User: Which surface of the Fe-S protein maturation auxiliary factor SufT does this 91-residue minibinder cover?

Target: MSRERTPKEQELFLKLKGVIDPELMVNIIDLGLVYDVKIDEEKNIIHVEMTLTSPGCPMGDMIMEDIKQLIINNYTEYEPDIQLIWNPPWTLENLTEDGKRFLNR

Starting binder: DPEIRRLLRRIERLIRRLRRILRRADNPDSEDARVLRQLIRLYRRFLRRARRFVDDPDHPQFTPAYLREAVRIVRRSVRIYRRRVAEENRR

Modelled complex:
Amino acid sequence: MSRERTPKEQELFLKLKGVIDPELMVNIIDLGLVYDVKIDEEKNIIHVEMTLTSPGCPMGDMIMEDIKQLIINNYTEYEPDIQLIWNPPWTLENLTEDGKRFLNR
Amino acid sequence: DPEIRRLLRRIERLIRRLRRILRRADNPDSEDARVLRQLIRLYRRFLRRARRFVDDPDHPQFTPAYLREAVRIVRRSVRIYRRRVAEENRR
């Protein structure tokens, strides 16, 4: 069952367009790297479930650090919890239409 | 480690080159300028972490091979954004 994002979760999802994958030079939302964003109001935790285009990318840790800083700076009462998953793996089908256009540049 | 030190200096020089490219952008509000600023922020954060942690046993990933790959990524950004900013300025 697909889950509808709350307004705050949708706001964060859009803010994540400010995080760039330095290998592809496209934001992580339009690459389809972010699988889910969930704000736990009971525990004040923001969960981000995401992947990378390939394992072992040296800038992958920096992408995750960028997300953590974005959350810390904009949602100050919340603890970021970023989960890196590899299944399902990222493919080109994950790109949004804007992501396809940006990648072709 | 002299190789690590050399690689960190190379990353720093490449980031400085990206900052010069950004300063030469006629339209600082363009999508290219915006992405370039975000890349510079990310690369500067990486450099600071690398300098802090290269001799830290709790951060063993900061090897010469890892830093050589970081150099490749930043150098590619210089090549691409030199072209993109120049093309944008001609419009």

Model: Its second and third helices cover a largely hydrophobic patch: the target's Ile20, Pro22 and Met25 on one loop, with Pro58, Met59 and Met62 nearby. The target's charged Glu23, Glu65, Asp66 and Arg105 line the rim. All structures and binding outcomes here are computed, not measured.

User: For the first trial, I need a binder at least as good as the starting one. Does changing its Leu42 to Arg and Tyr43 to Pro clear that bar?

Model: No, it is predicted to fall far short. Both original residues touch the target's Pro22, and Leu42 also meets Met62. The variant has no reliable pose. Burying a charge or breaking the second helix with proline could each be responsible.

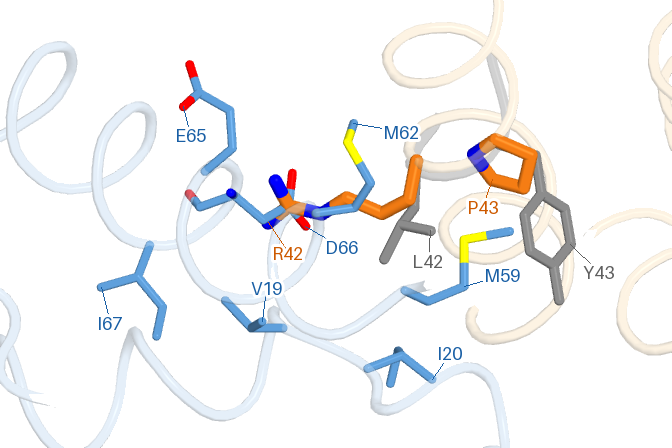
Leu42 to Arg and Tyr43 to Pro, overlaid on the earlier pose near target Ile20, Met59 and Met62, with old side chains gray, new ones orange and target residues blue. Dashes in these pictures mark polar contacts in a single prediction; the description keeps to bonds found in a majority of the models.

User: Does Gln38 to Arg make a better binder?

Model: Yes, it is predicted to be better, and becomes the running best. Arginine lies against the target's Gly18 and Ile20, as glutamine does. Elsewhere, binder Leu39 reaches target Met25 and binder Tyr43 hydrogen-bonds to Pro22's backbone, while binder Arg41 loses its bonds to Gly18 and Asp66. The gain may come from this resettling.

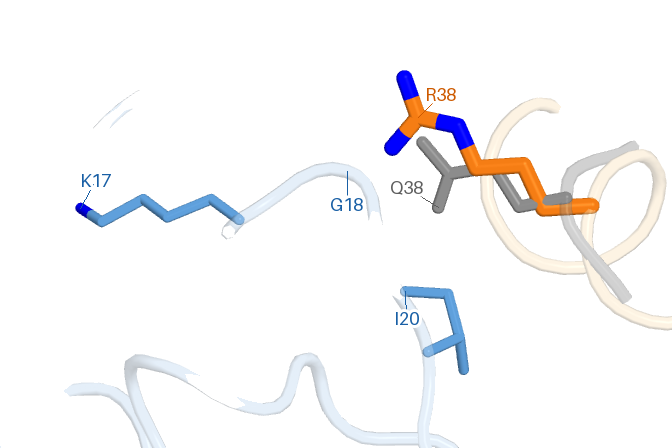
Gln38 to Arg, beside target Lys17, Gly18 and Ile20.

User: Is Tyr81 to Trp with Arg84 to Glu an upgrade over the running best?

Model: No, it is a large predicted downgrade. Tryptophan keeps tyrosine's contact with target Met25 and adds Arg105. Glutamate still touches Arg105, but loses arginine's hydrogen bond to its backbone and forms no salt bridge. These contacts hardly explain so large a drop.

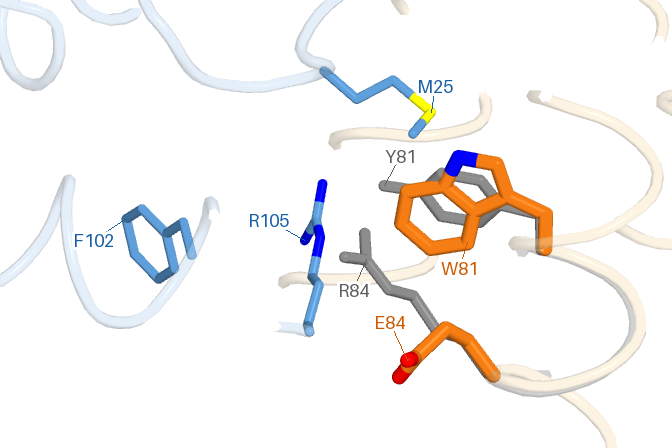
Tyr81 to Trp and Arg84 to Glu, near target Met25, Phe102 and Arg105.

User: Tighter or looser binding after Leu42 to Tyr and Ala70 to Trp?

Model: Much looser, by prediction. Leu42 sits against the target's Pro22 and Met62, while Ala70 only grazes Met59. With both enlarged, no dependable pose emerges, suggesting that the center lacks room for one or both rings.

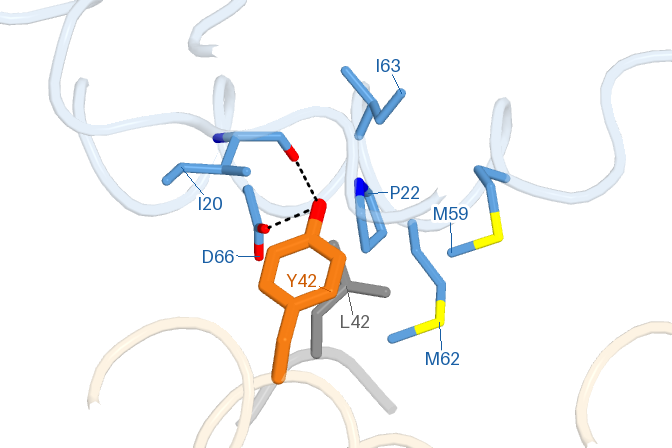
Leu42 to Tyr, among target Pro22, Met59 and Met62.

User: With Ser77 to Arg and Arg84 to Asp, would you call the binder stronger or weaker?

Model: Far weaker in the prediction. Ser77 brushes the target's Met25 and Arg84 lies against Arg105, but the variant's placement is too uncertain to read contacts from. A long, charged side chain may crowd Met25, though the aspartate could also contribute.

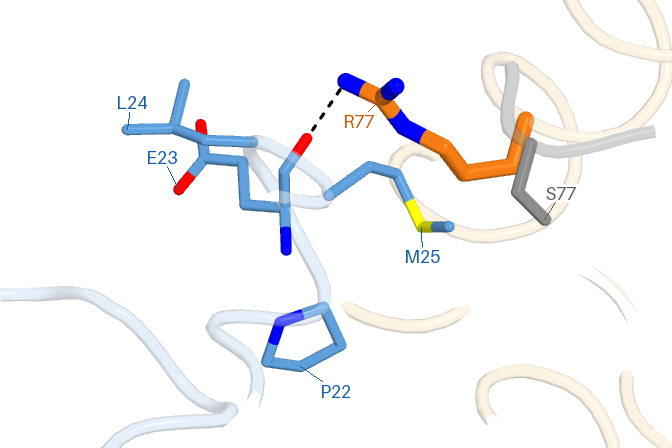
Ser77 to Arg, near target Glu23, Leu24 and Met25.

User: Is binding lost with Phe46 to Met and Arg84 to Glu?

Model: Yes, predicted binding declines. Phenylalanine covers the target's Met59 and Met62, whereas methionine keeps only Met62. Glutamate scarcely reaches Arg105, and binder Arg41 regains its salt bridge to target Asp66 without rescuing the design. Thinner hydrophobic packing is a plausible cause, but neither change is isolated.

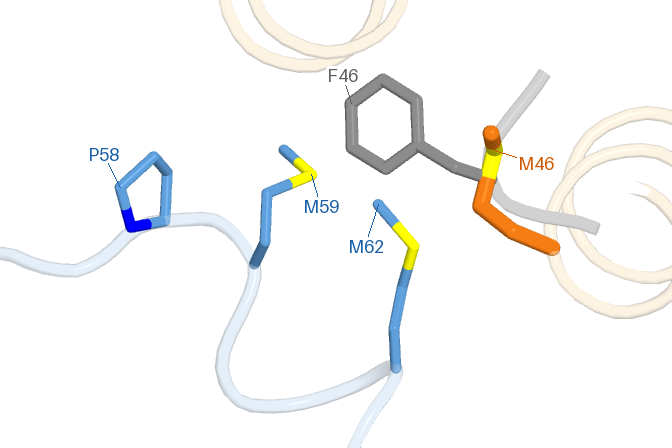
Phe46 to Met, facing target Pro58, Met59 and Met62.

User: Does Tyr43 to His with Glu69 to Ala at least match the running best?

Model: No, it is expected to fall well below it, with no trustworthy pose. Tyr43 bonds to the target's Pro22 backbone and touches Pro22 and Met59; Glu69 rests on Pro58. Both replacements are smaller, so lost packing may outweigh any relief of repulsion between binder Glu69 and target Glu23.

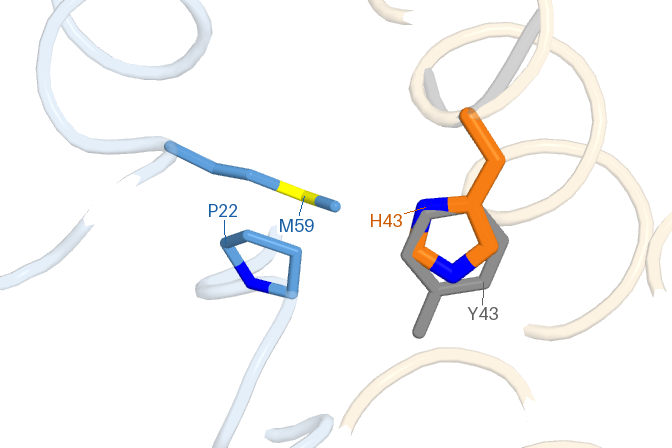
Tyr43 to His, overlaid on the earlier pose by target Pro22 and Met59.

User: Is the Arg38 to Ser version a better binder?

Model: No, they are predicted to be on par, so Arg38 stays. Serine keeps the contact with target Ile20 and trades packing on Gly18 for a hydrogen bond to its backbone. Arginine's length and charge therefore seem dispensable.

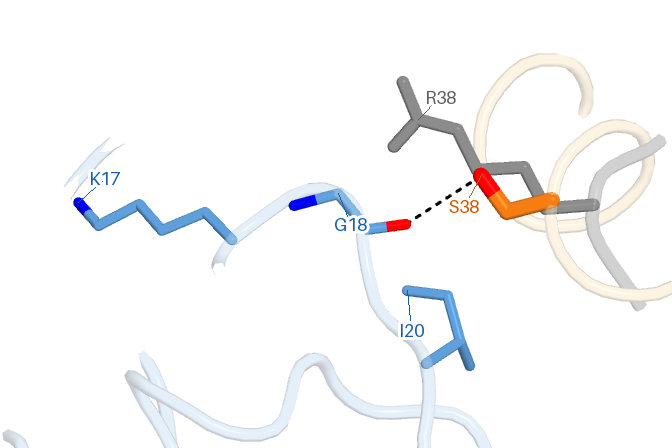
Arg38 to Ser, beside target Gly18 and Ile20.

User: Is Arg38 to His with Ile73 to Ser an upgrade?

Model: No, the prediction is a steep downgrade. Histidine keeps arginine's contacts and adds hydrogen bonds to the target's Gly18 backbone and Asp66. Serine gives up isoleucine's packing on target Glu23 and Pro58, touching Met59 instead, while binder Tyr43 and Phe46 both leave Met59. The added bonds may be unable to offset a loosened hydrophobic center.

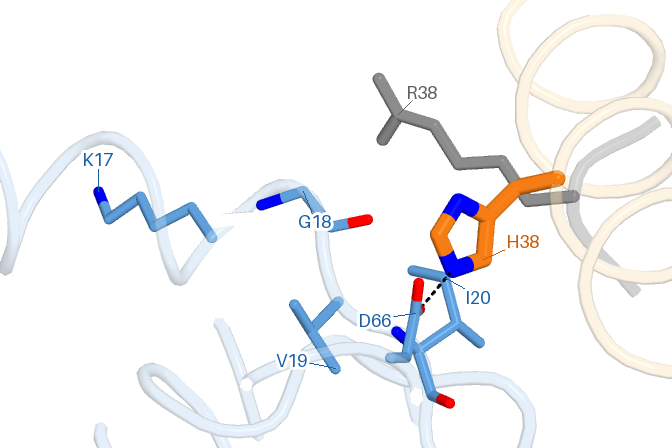
Arg38 to His, near target Gly18, Ile20 and Asp66.

User: Tighter or looser after Arg38 to Phe and Ile73 to Val?

Model: Modelled binding is far looser. Arg38 lies on the target's Gly18 and Ile20, and Ile73 on Glu23 and Pro58; the variant finds no convincing pose. Shortening Ile73 again accompanies a large loss, but each time position 38 also gains a ring, so the cause stays open.

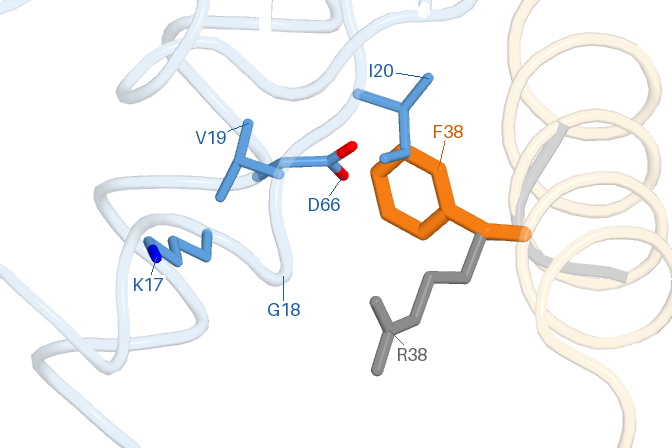
Arg38 to Phe, overlaid on the earlier pose near target Gly18, Ile20 and Asp66.

User: Would Arg17 to Gln with Tyr43 to Phe be stronger or weaker?

Model: Neither; predicted binding is comparable, and the running best stands. Position 17, on the first helix, makes no lasting target contact either way. Phenylalanine loses the hydrogen bond to target Pro22 but still packs there, exchanging Met59 for Met62. The ring appears to matter more than its hydroxyl.

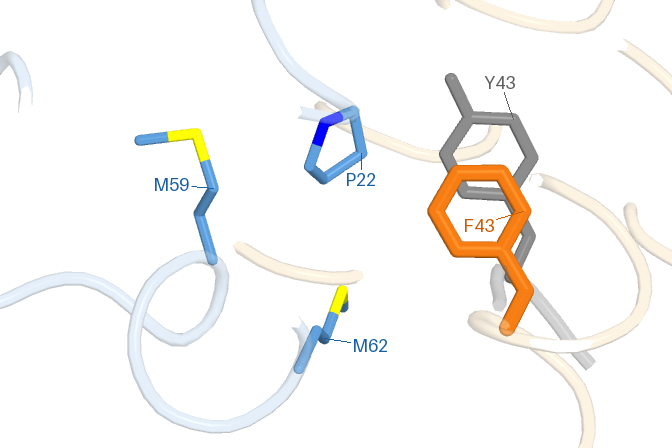
Tyr43 to Phe, among target Pro22, Met59 and Met62.

User: Is binding lost with Leu39 to Met and Ser77 to Ala?

Model: Yes, it is computed to decline. Methionine retains leucine's contacts with the target's Ile20 and Met25 but misses Pro22. Alanine, like serine, only skims Met25. Branched leucine may fit this loop better, although the alanine's share is unknown.

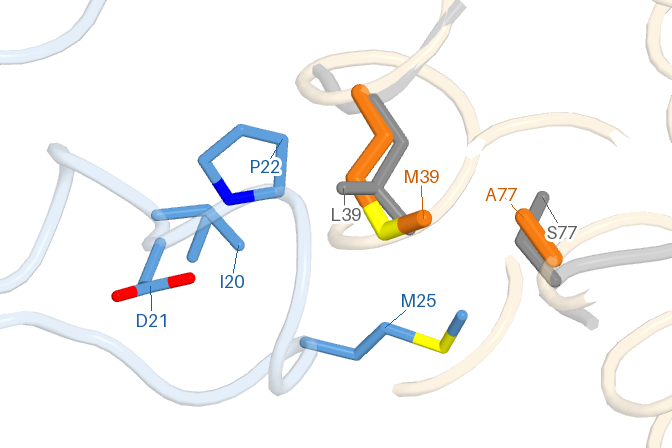
Leu39 to Met and Ser77 to Ala, along target Ile20, Pro22 and Met25.

User: Does Asp32 to Arg clear the bar set by the running best?

Model: No, it falls short in the prediction. Asp32 forms a salt bridge with the target's Arg105. Arginine loses it and hardly makes contact, and binder Arg84 stops packing on Arg105 too. This lone change suggests that the charge pairing helps.

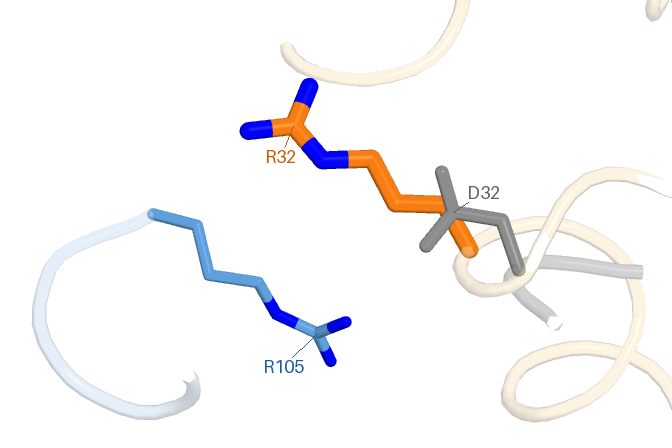
Asp32 to Arg, near target Arg105.

User: Is the Arg84 to Phe version a better binder?

Model: No, the two are predicted to be level, and Arg84 stays. Phenylalanine still lies against target Arg105, shedding both the backbone hydrogen bond and the like-charge pairing. Those effects may cancel. Arginine seems inessential here, though acidic replacements remain untested on their own.

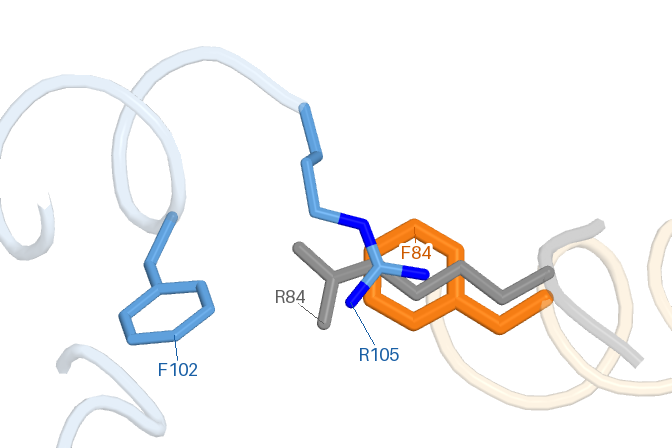
Arg84 to Phe, beside target Phe102 and Arg105.

User: Is Arg38 to Ser with Glu69 to His an upgrade?

Model: No, it is a major predicted downgrade. Serine now only brushes the target's Gly18 and Ile20. Histidine keeps glutamate's contact with target Pro58 and removes the like charge near Glu23. Since Ser38 alone is tolerated, His69 or the combination is the likely cause, though the contacts leave the reason unclear.

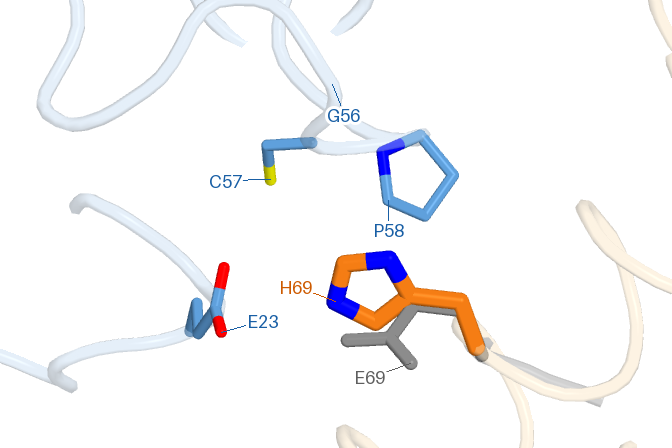
Glu69 to His, near target Glu23, Cys57 and Pro58.

User: Tighter or looser with Leu39 to Tyr and Ile80 to Phe?

Model: Much looser is the prediction, and the pose becomes unreliable. Leu39 nestles among the target's Ile20, Pro22 and Met25, and Ile80 also touches Met25. Either aromatic replacement could be too bulky against this loop.

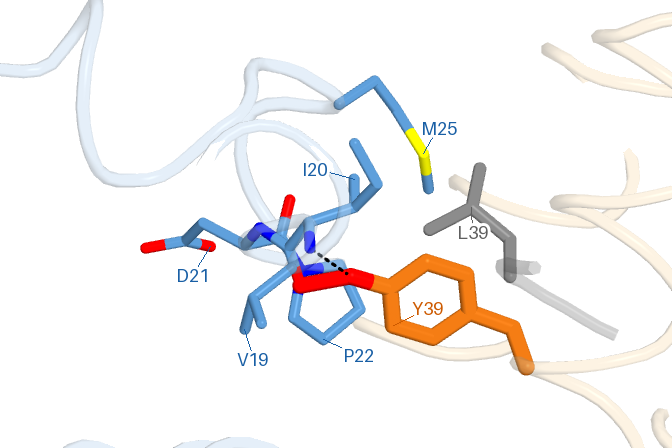
Leu39 to Tyr, against target Ile20, Pro22 and Met25.

User: Would Tyr66 to Phe with Ser77 to Pro be stronger or weaker?

Model: Stronger, as predicted, and both changes enter the running best. Phenylalanine stays on target Pro58, without tyrosine's hydrogen bond to its backbone. Proline packs against target Met25, which serine only grazes. Binder Arg76 also reaches Met25, Ile73 meets Met59, and Arg45 gains a salt bridge to target Glu65. Closer nonpolar packing may explain the gain despite proline's tendency to bend helices, but neither change can take sole credit.

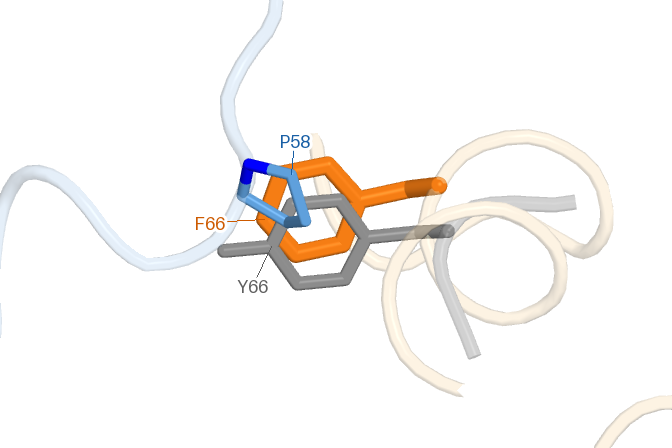
Tyr66 to Phe, against target Pro58.

User: Is binding lost with Leu67 to Phe?

Model: No, it is predicted to be preserved. Neither side chain keeps steady contact with the target, and binder Arg45's new contact with target Met62 brings no evident benefit. Leu67 stays.

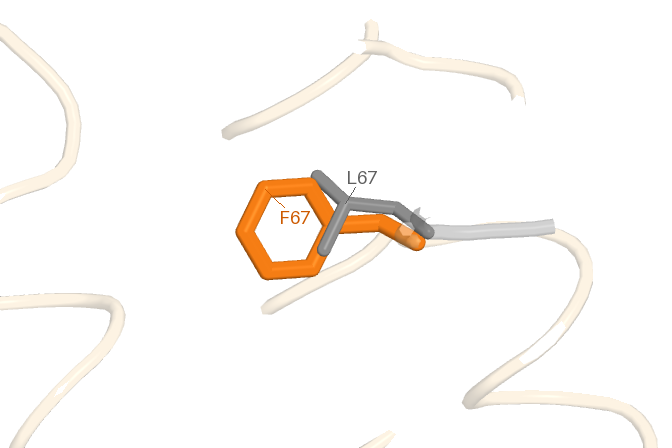
Leu67 to Phe, with no target residue close enough to show.

User: Which design is best overall?

Model: The one carrying Gln38 to Arg, Tyr66 to Phe and Ser77 to Pro. It is predicted to bind far better than the start, with a confidently modelled interface.

Final binder: DPEIRRLLRRIERLIRRLRRILRRADNPDSEDARVLRRLIRLYRRFLRRARRFVDDPDHPQFTPAFLREAVRIVRRPVRIYRRRVAEENRR

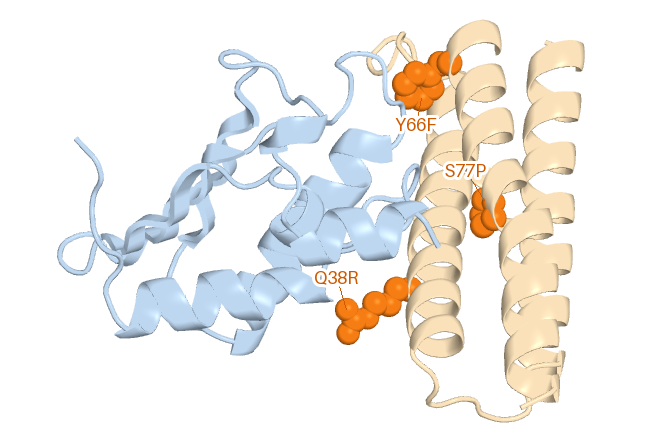
The final complex, with the target pale blue, the binder pale orange and the changed side chains as orange spheres.

User: What does this target want from a binder?

Model: The predictions favor a closely fitted hydrophobic center. That means the binder's Leu39, Leu42 and Ile73 against the target's Pro22 and its surroundings, tyrosine or phenylalanine at binder position 43, and Phe46 over target Met59 and Met62. Binder Phe66 on target Pro58 and Pro77 on Met25 are favored as a pair, with binder Ile80 and Tyr81 also covering Met25.

At the rim, they favor binder Asp32 opposite target Arg105, and keeping Glu69 despite its like-charged neighbor. Binder Arg45 and Arg72 pair with the target's acidic residues, although neither is tested by a change. Binder position 38 accepts arginine or serine, and 84 arginine or phenylalanine.

They disfavor reversing the charge at 32, bulky rings at 39, 42, 70 or 80, charge at 42 or 77, proline or histidine at 43, acids at 84, and a smaller residue at 73. All but the first of these cautions come from paired changes, so they are less certain for any single position.